Student: The target is the gamma subunit of bacterial sarcosine oxidase: MTVDLREIALPRQVDLRVDPIAPAATRIGELLGTPLPVVPNTGSEAVLWLGPDEWLVFGASEDQLRTALGDTPGSVVDVSANRVVYELSGPDARDVLEQGCAIDLHPRAFGPGRCAQTMLARANVILHQVDAAPTYRLLVRPSFAGYLTSWLRDAMSAAG

The starting design is a 64-residue minibinder: MRRRRRRRRRELVKEVLEESKRQVEYYEKAVEEYAKKGSKKVYPLKVMLLEYREKMESALRVLR

In silico complex, binder last:
């Protein structure tokens, strides 16, 4: 019975807004090495879908994204300070999350490459499943980080 | 502890379900109105409708 919780550092977090059908969106996909996801609640380690014209980007800098956006209406904002990132991984990780996550985490409903803006207990989180081990990433406002980590460690002690 | 967390999760999920229902109703009406106008803005509304329908279905599955 194993589950691990650790804080990780991503090099950057950049909020991107752009019309997904504009040529700039294609250029940004090329910059990232993967198309901007347009299926709701999907993502990769480079980028997460947050809405029809909004993504959270890890795979490029603010300057690179602004250059690719060019004169296209939209926005590029470095939000690296807005969320702390935790990885919860191991065979029991889903059982831990299911003690308080507001969405169905059964593998048929939530698997690798899925992301969601949801709640875990009383904290708003961005939840991203990275792989089938499973590995989950939880992005949370710093003001809730202490609450969330305390909640997670308590839930981890009950996962048996 | 585990029983207490299960009860609190179900309460949270019920709140999420009710909010998702309200959003589905809003976006269904908005999609209909903008579709009648032939507006290109209907596309992002349809995407949000799909998002909230998925949230509603997810909440229902947790509660069943």
């Amino acid at each position: 019975m194993t589950v691990d919780l650790r804080e990780i550092a991503l090099p950057r977090q950049v909020d991107l807004r752009v019309d997904p059908i504009a040529p700039a969106a294609t250029r940004i996909g090329e910059l990232l090495g993967t198309p901007l996801p347009v299926v709701p609640n999907t993502g990769s380690e480079a980028v997460l879908w947050l809405g029809p014209d909004e993504w959270l980007v890890f795979g490029a800098s603010e300057d690179q994204l602004r250059t690719a956006l060019g004169d296209t209406p939209g926005s590029v904002v470095d939000v690296s300070a807005n969320r702390v990132v935790y990885e919860l991984s191991g065979p029991d990780a889903r059982d831990v999350l299911e003690q308080g996550c507001a969405i169905d985490l059964h593998p048929r409903a939530f698997g690798p490459g899925r992301c969601a803006q949801t709640m875990l207990a009383r904290a708003n989180v961005i939840l991203h499943q990275v792989d089938a081990a499973p590995t989950y990433r939880l992005l949370v406002r710093p003001s809730f980080a202490g609450y969330l980590t305390s909640w997670l460690r308590d839930a981890m002690s009950a996962a048996g | 502890m585990r029983r207490r967390r299960r009860r609190r999760r179900r309460e949270l999920v019920k709140e999420v379900l009710e909010e998702s229902k309200r959003q589905v109703e809003y976006y269904e009406k908005a999609v209909e109105e903008y579709a009648k106008k032939g507006s290109k803005k209907v596309y992002p509304l349809k995407v949000m409708l799909l998002e909230y329908r998925e949230k509603m279905e997810s909440a229902l599955r947790v509660l069943r």

Where do they meet?

Tutor: Binder helix 1 lies against the target's E98 to I103 stretch and reaches W151 and D154. Helix 2 runs from the target's W49 and P52 across to R114 and D104. All structures and outcomes here are computed, not measured. Each mutant is compared with the working design, the best one so far.

Student: Binder L12, in helix 1, packs on target A102 and M119. Is L12->W enhancing, neutral or detrimental?

Tutor: Detrimental, the predictions say. The mutant has no reliable placement on the target, perhaps because tryptophan is too bulky for the space leucine fills.

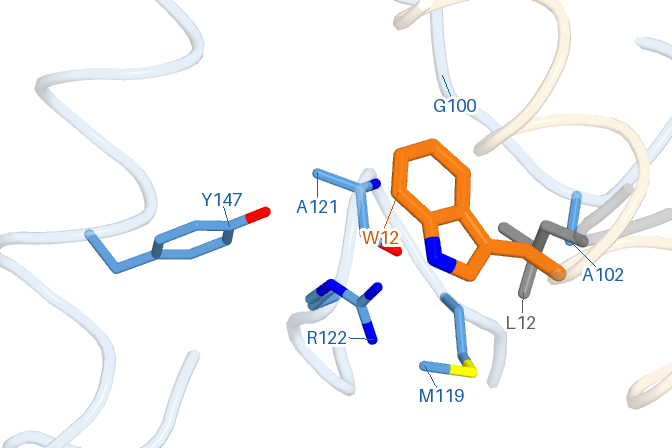
L12->W near target A102 and M119, with the old side chain gray, the new one orange and target residues blue. Here and below, any dashes link polar atoms that lie close in one sampled model; a bond that most other predictions lack is treated as absent in the text.

Student: K55, in helix 2, only grazes target Q117. Is K55->R an upgrade?

Tutor: No, a large predicted downgrade, with no trustworthy pose. The charge is unchanged, and so faint a contact doesn't explain the loss.

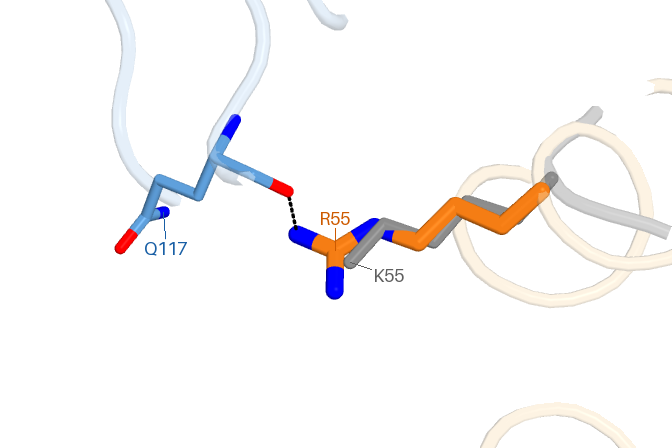
K55->R beside target Q117.

Student: The binder's M1, ahead of helix 1, just brushes target D154. Is binding diminished with M1->Y?

Tutor: Yes, predicted binding is diminished, and the pose becomes uncertain. The contacts offer no clear reason.

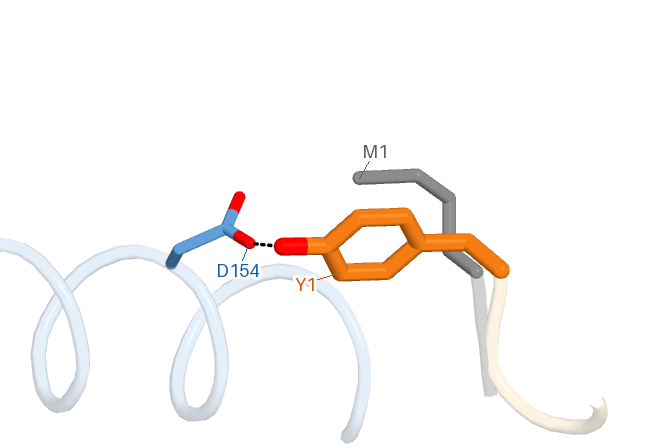
Binder M1->Y beside target D154.

Student: M48, in helix 2, rests on target P52. If the binder carried M48->I, would binding get stronger?

Tutor: No, it is expected to weaken sharply, with no convincing pose. Isoleucine branches next to the backbone and may be unable to follow flexible methionine around the proline ring.

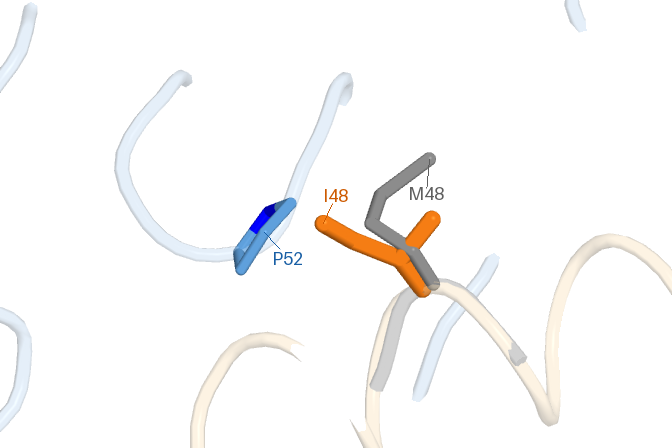
M48->I near target P52, overlaid on the earlier design's pose.

Student: E54, in helix 2, forms a salt bridge with target R114. Which way would E54->P move binding?

Tutor: Far downward in the prediction, which finds no dependable pose. Proline removes the charge and, lacking a backbone NH, probably disrupts the helix too.

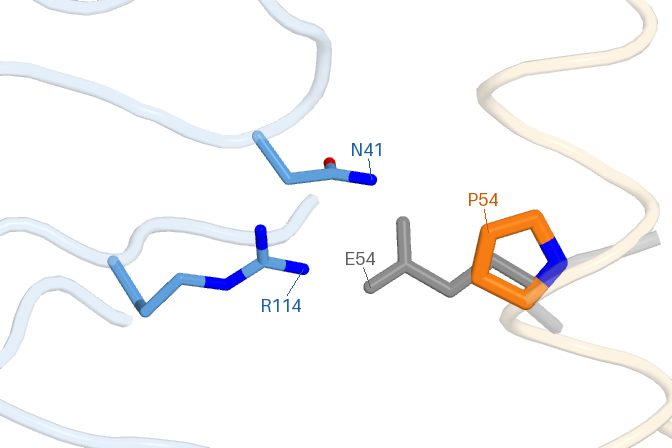
E54->P near target N41 and R114, overlaid on the earlier design's pose.

Student: R61, late in helix 2, packs against target D104 and pairs with its charge. How would you classify R61->W?

Tutor: As strongly detrimental to predicted affinity. No clear pose emerges, plausibly because a bulky neutral ring cannot replace a positive partner for aspartate.

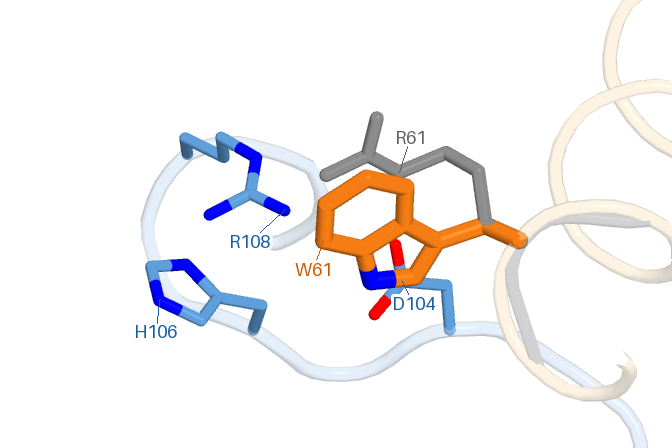
R61->W near target D104, H106 and R108, overlaid on the earlier design's pose.

Student: R8, in helix 1, sits close to target R122. Does R8->W count as an upgrade?

Tutor: Yes, a large predicted upgrade. W8 packs on target A121 and R122, and binder R2 gains contact with target Q99. The edit likely trades repulsion between two positive charges for an aromatic face that arginine can lie against. The working design now carries W8.

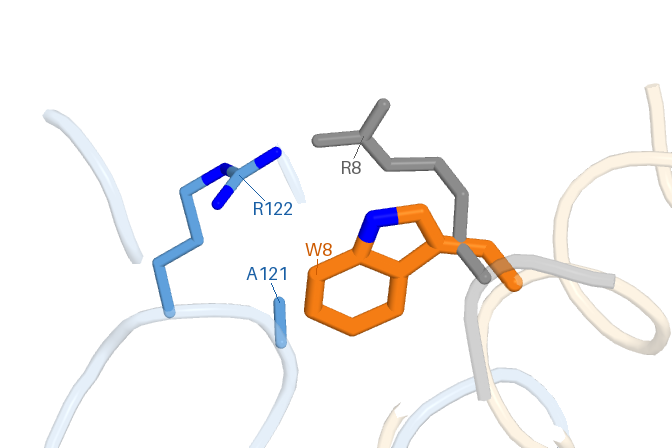
R8->W beside target A121 and R122.

Student: V13, in helix 1, touches target A102. Does V13->N diminish binding?

Tutor: Yes, greatly, by the predictions, and the binder has no secure placement. A polar amide probably suits alanine's methyl group poorly.

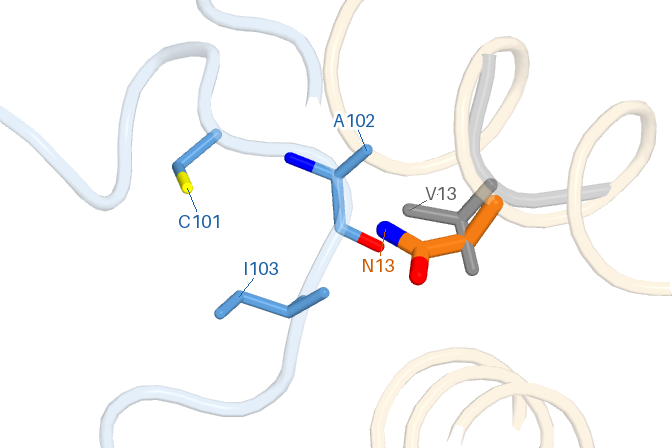
V13->N near target C101, A102 and I103, overlaid on the earlier design's pose.

Student: R2, at the start of helix 1, now leans on target Q99. Would R2->S strengthen binding?

Tutor: No, modelled binding weakens greatly instead, and the pose is unresolved. Serine may be too short to reach Q99.

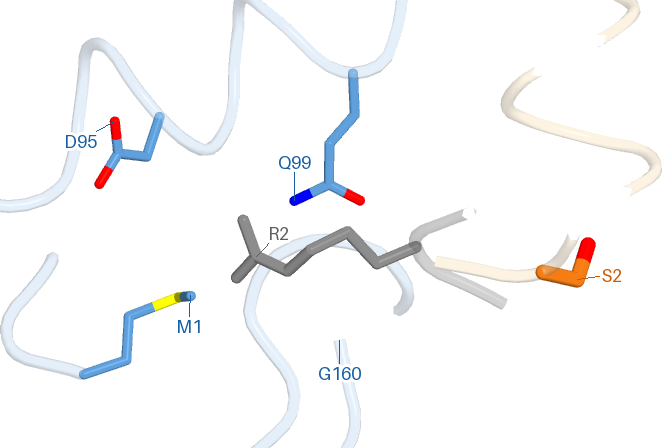
R2->S near target D95, Q99 and G160, overlaid on the earlier design's pose.

Student: E51, in helix 2, packs on target W49. If the working design acquires E51->H, where does binding go?

Tutor: Upward, the predictions suggest. H51 keeps the W49 contact, packs on target P40 and hydrogen-bonds to target N41. Binder V47 shifts from W49 to P40, which binder L50 also touches. Histidine's ring probably suits this patch by offering both a flat face and a hydrogen bond. H51 joins W8 in the working design.

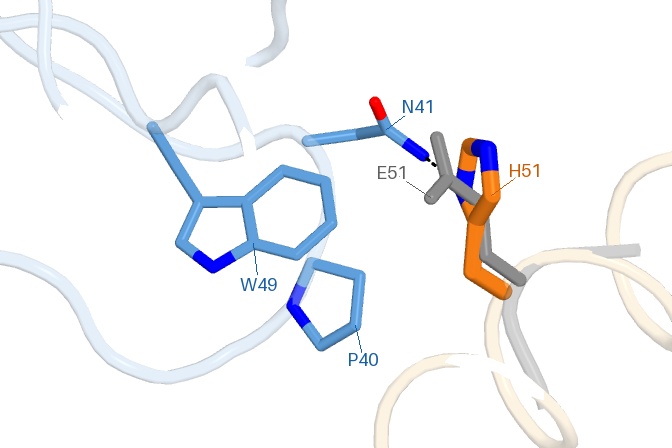
E51->H among target P40, N41 and W49.

Student: E54 still pairs with target R114. Is E54->W enhancing, neutral or detrimental?

Tutor: Neutral, as computed. The salt bridge goes, but W54 packs on target N41, I103, F110 and A116, and binder V47 regains target W49. The packing may offset the lost charge pair, which suggests proline's trouble was more than charge. The working design keeps E54.

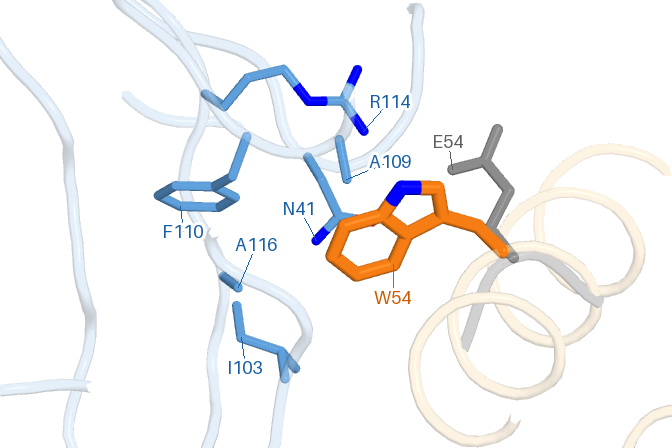
E54->W among target N41, I103, F110, R114 and A116.

Student: R5, in helix 1, hydrogen-bonds to target Q99, packs on Q99, W151 and A155, and forms a salt bridge with D154. Is R5->N an upgrade?

Tutor: No, a predicted downgrade. N5 keeps only the hydrogen bond and packing with Q99, and binder R2 loses its own Q99 contact. Short, neutral asparagine seems unable to span the gap to W151 and D154.

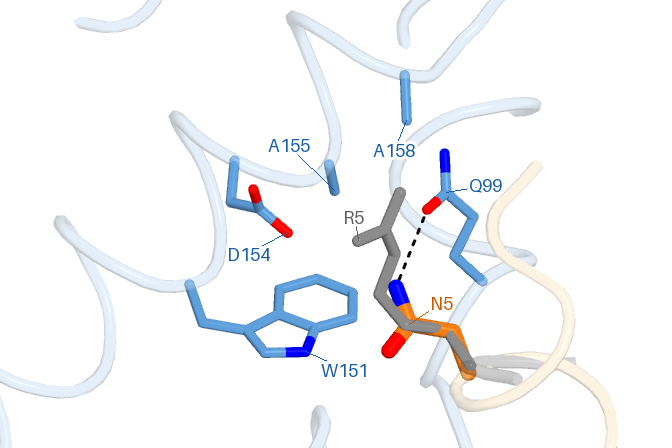
R5->N near target Q99, W151, D154 and A155.

Student: Back to V13 and its contact with target A102. Is binding diminished with V13->I?

Tutor: Yes, predicted binding falls steeply, without a credible pose. Isoleucine is nonpolar and just one carbon larger. Taken with asparagine, that suggests the spot is particular about shape as well as polarity.

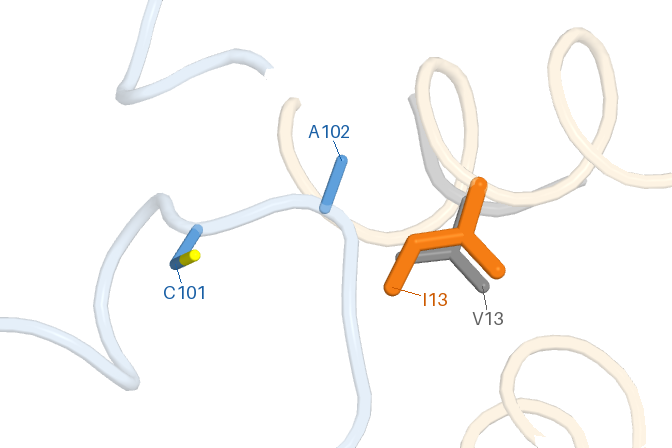
V13->I beside target C101 and A102.

Student: L12 still lies on target A102 and M119. Would binding get stronger with L12->G?

Tutor: No, it is expected to get much weaker, and the placement is unreliable. Glycine removes the packing and may loosen the helix. Since tryptophan also fares poorly, a medium-sized side chain seems to fit best.

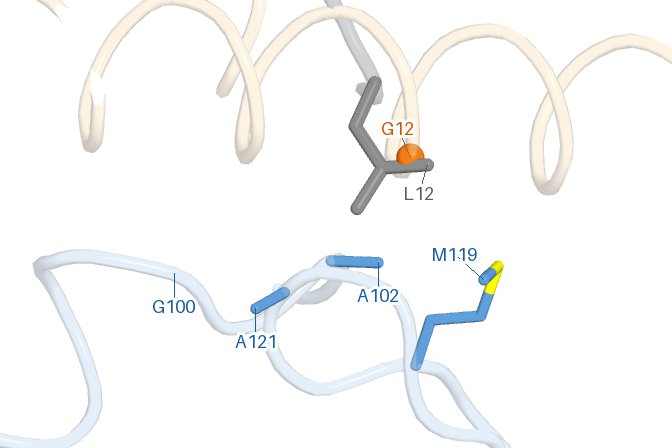
L12->G near target A102 and M119.

Student: R5 links target Q99 with W151, D154 and A155. Which direction would R5->H take binding?

Tutor: Far downward, on the predictions. H5 packs on and hydrogen-bonds to Q99 alone, and binder R2 again loses Q99. Histidine probably lacks the reach and steady charge needed for D154. The contacts don't explain why it fares worse than asparagine.

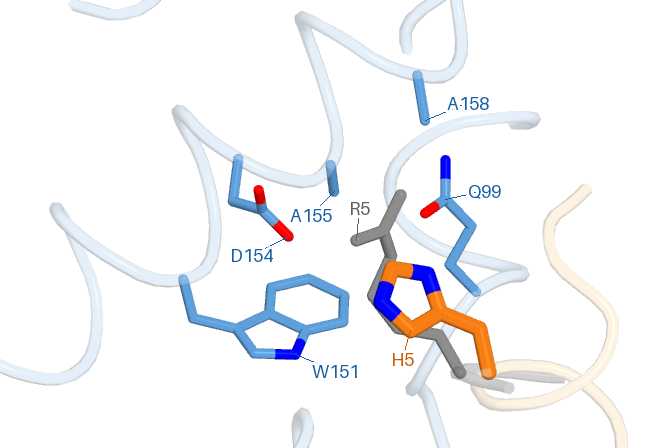
R5->H near target Q99, W151, D154 and A155.

Student: P44, early in helix 2, packs on target P52. How would you classify P44->Y?

Tutor: Enhancing, by prediction. Y44 covers both P52 and D53 of the target. Binder Y43 gains target P20, and binder R5 adds packing on target D154. The larger ring likely covers more of this loop, and aromatics often sit well against proline. The working design takes Y44 alongside W8 and H51.

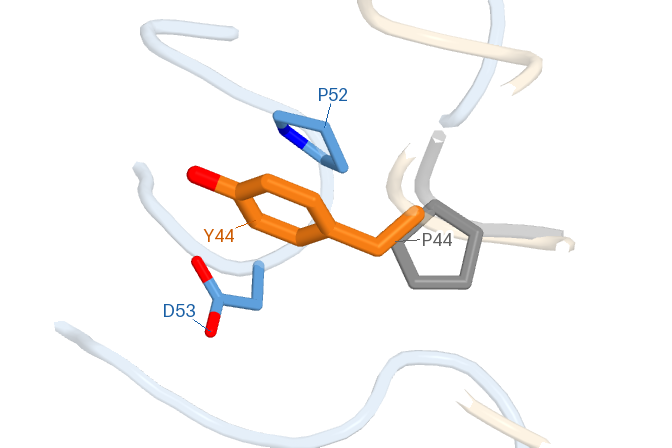
P44->Y beside target P52 and D53.

Student: R5 now packs on target Q99, W151, D154 and A155, keeping its hydrogen bond and salt bridge. Would R5->M be an upgrade?

Tutor: No, a large predicted downgrade. M5 still packs on Q99 and W151 but makes neither polar bond, so length alone seems insufficient. Every replacement tried here loses the D154 salt bridge, which points to arginine's charged tip.

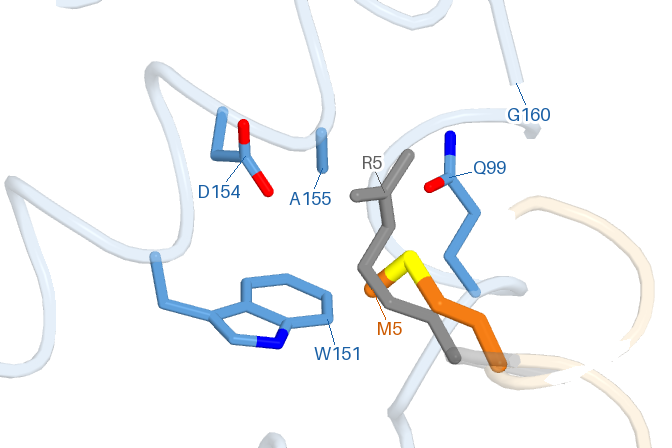
R5->M near target Q99, W151, D154 and A155.

Student: Which design comes out best overall?

Tutor: The one with R8->W + E51->H + P44->Y, predicted to bind far better than the start, with a confidently modelled interface.

Its sequence is: MRRRRRRWRRELVKEVLEESKRQVEYYEKAVEEYAKKGSKKVYYLKVMLLHYREKMESALRVLR

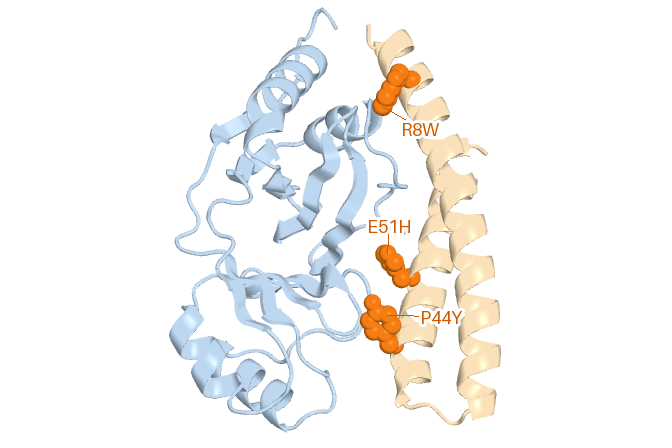
The final complex, with the target pale blue, the binder pale orange and side chains that differ from the start as orange spheres.

Student: So what does this target want from a binder?

Tutor: On helix 1, the predictions favor arginine at 5, linking target Q99 to D154, and arginine at 2, also against Q99. Binder R9 hydrogen-bonds to the backbone of target E98, C101 and I103, though no mutant tests it. Position 8 does better with tryptophan than with a positive charge facing target R122, while leucine at 12 and valine at 13 suit the nonpolar spot around target A102.

On helix 2, they favor tyrosine at 44 and methionine at 48 over target P52, histidine at 51 by target N41 and W49, and arginine at 61 for target D104. Position 54 accepts either glutamate's salt bridge or tryptophan's packing.

They disfavor resizing 12 or 13, removing the arginines at 2, 5 and 61, and putting proline in the middle of helix 2. Even lightly touching positions, such as the binder's M1 and K55, are not safe to assume free. The predicted gains all come from ring-bearing side chains that add packing while the existing salt bridges stay in place.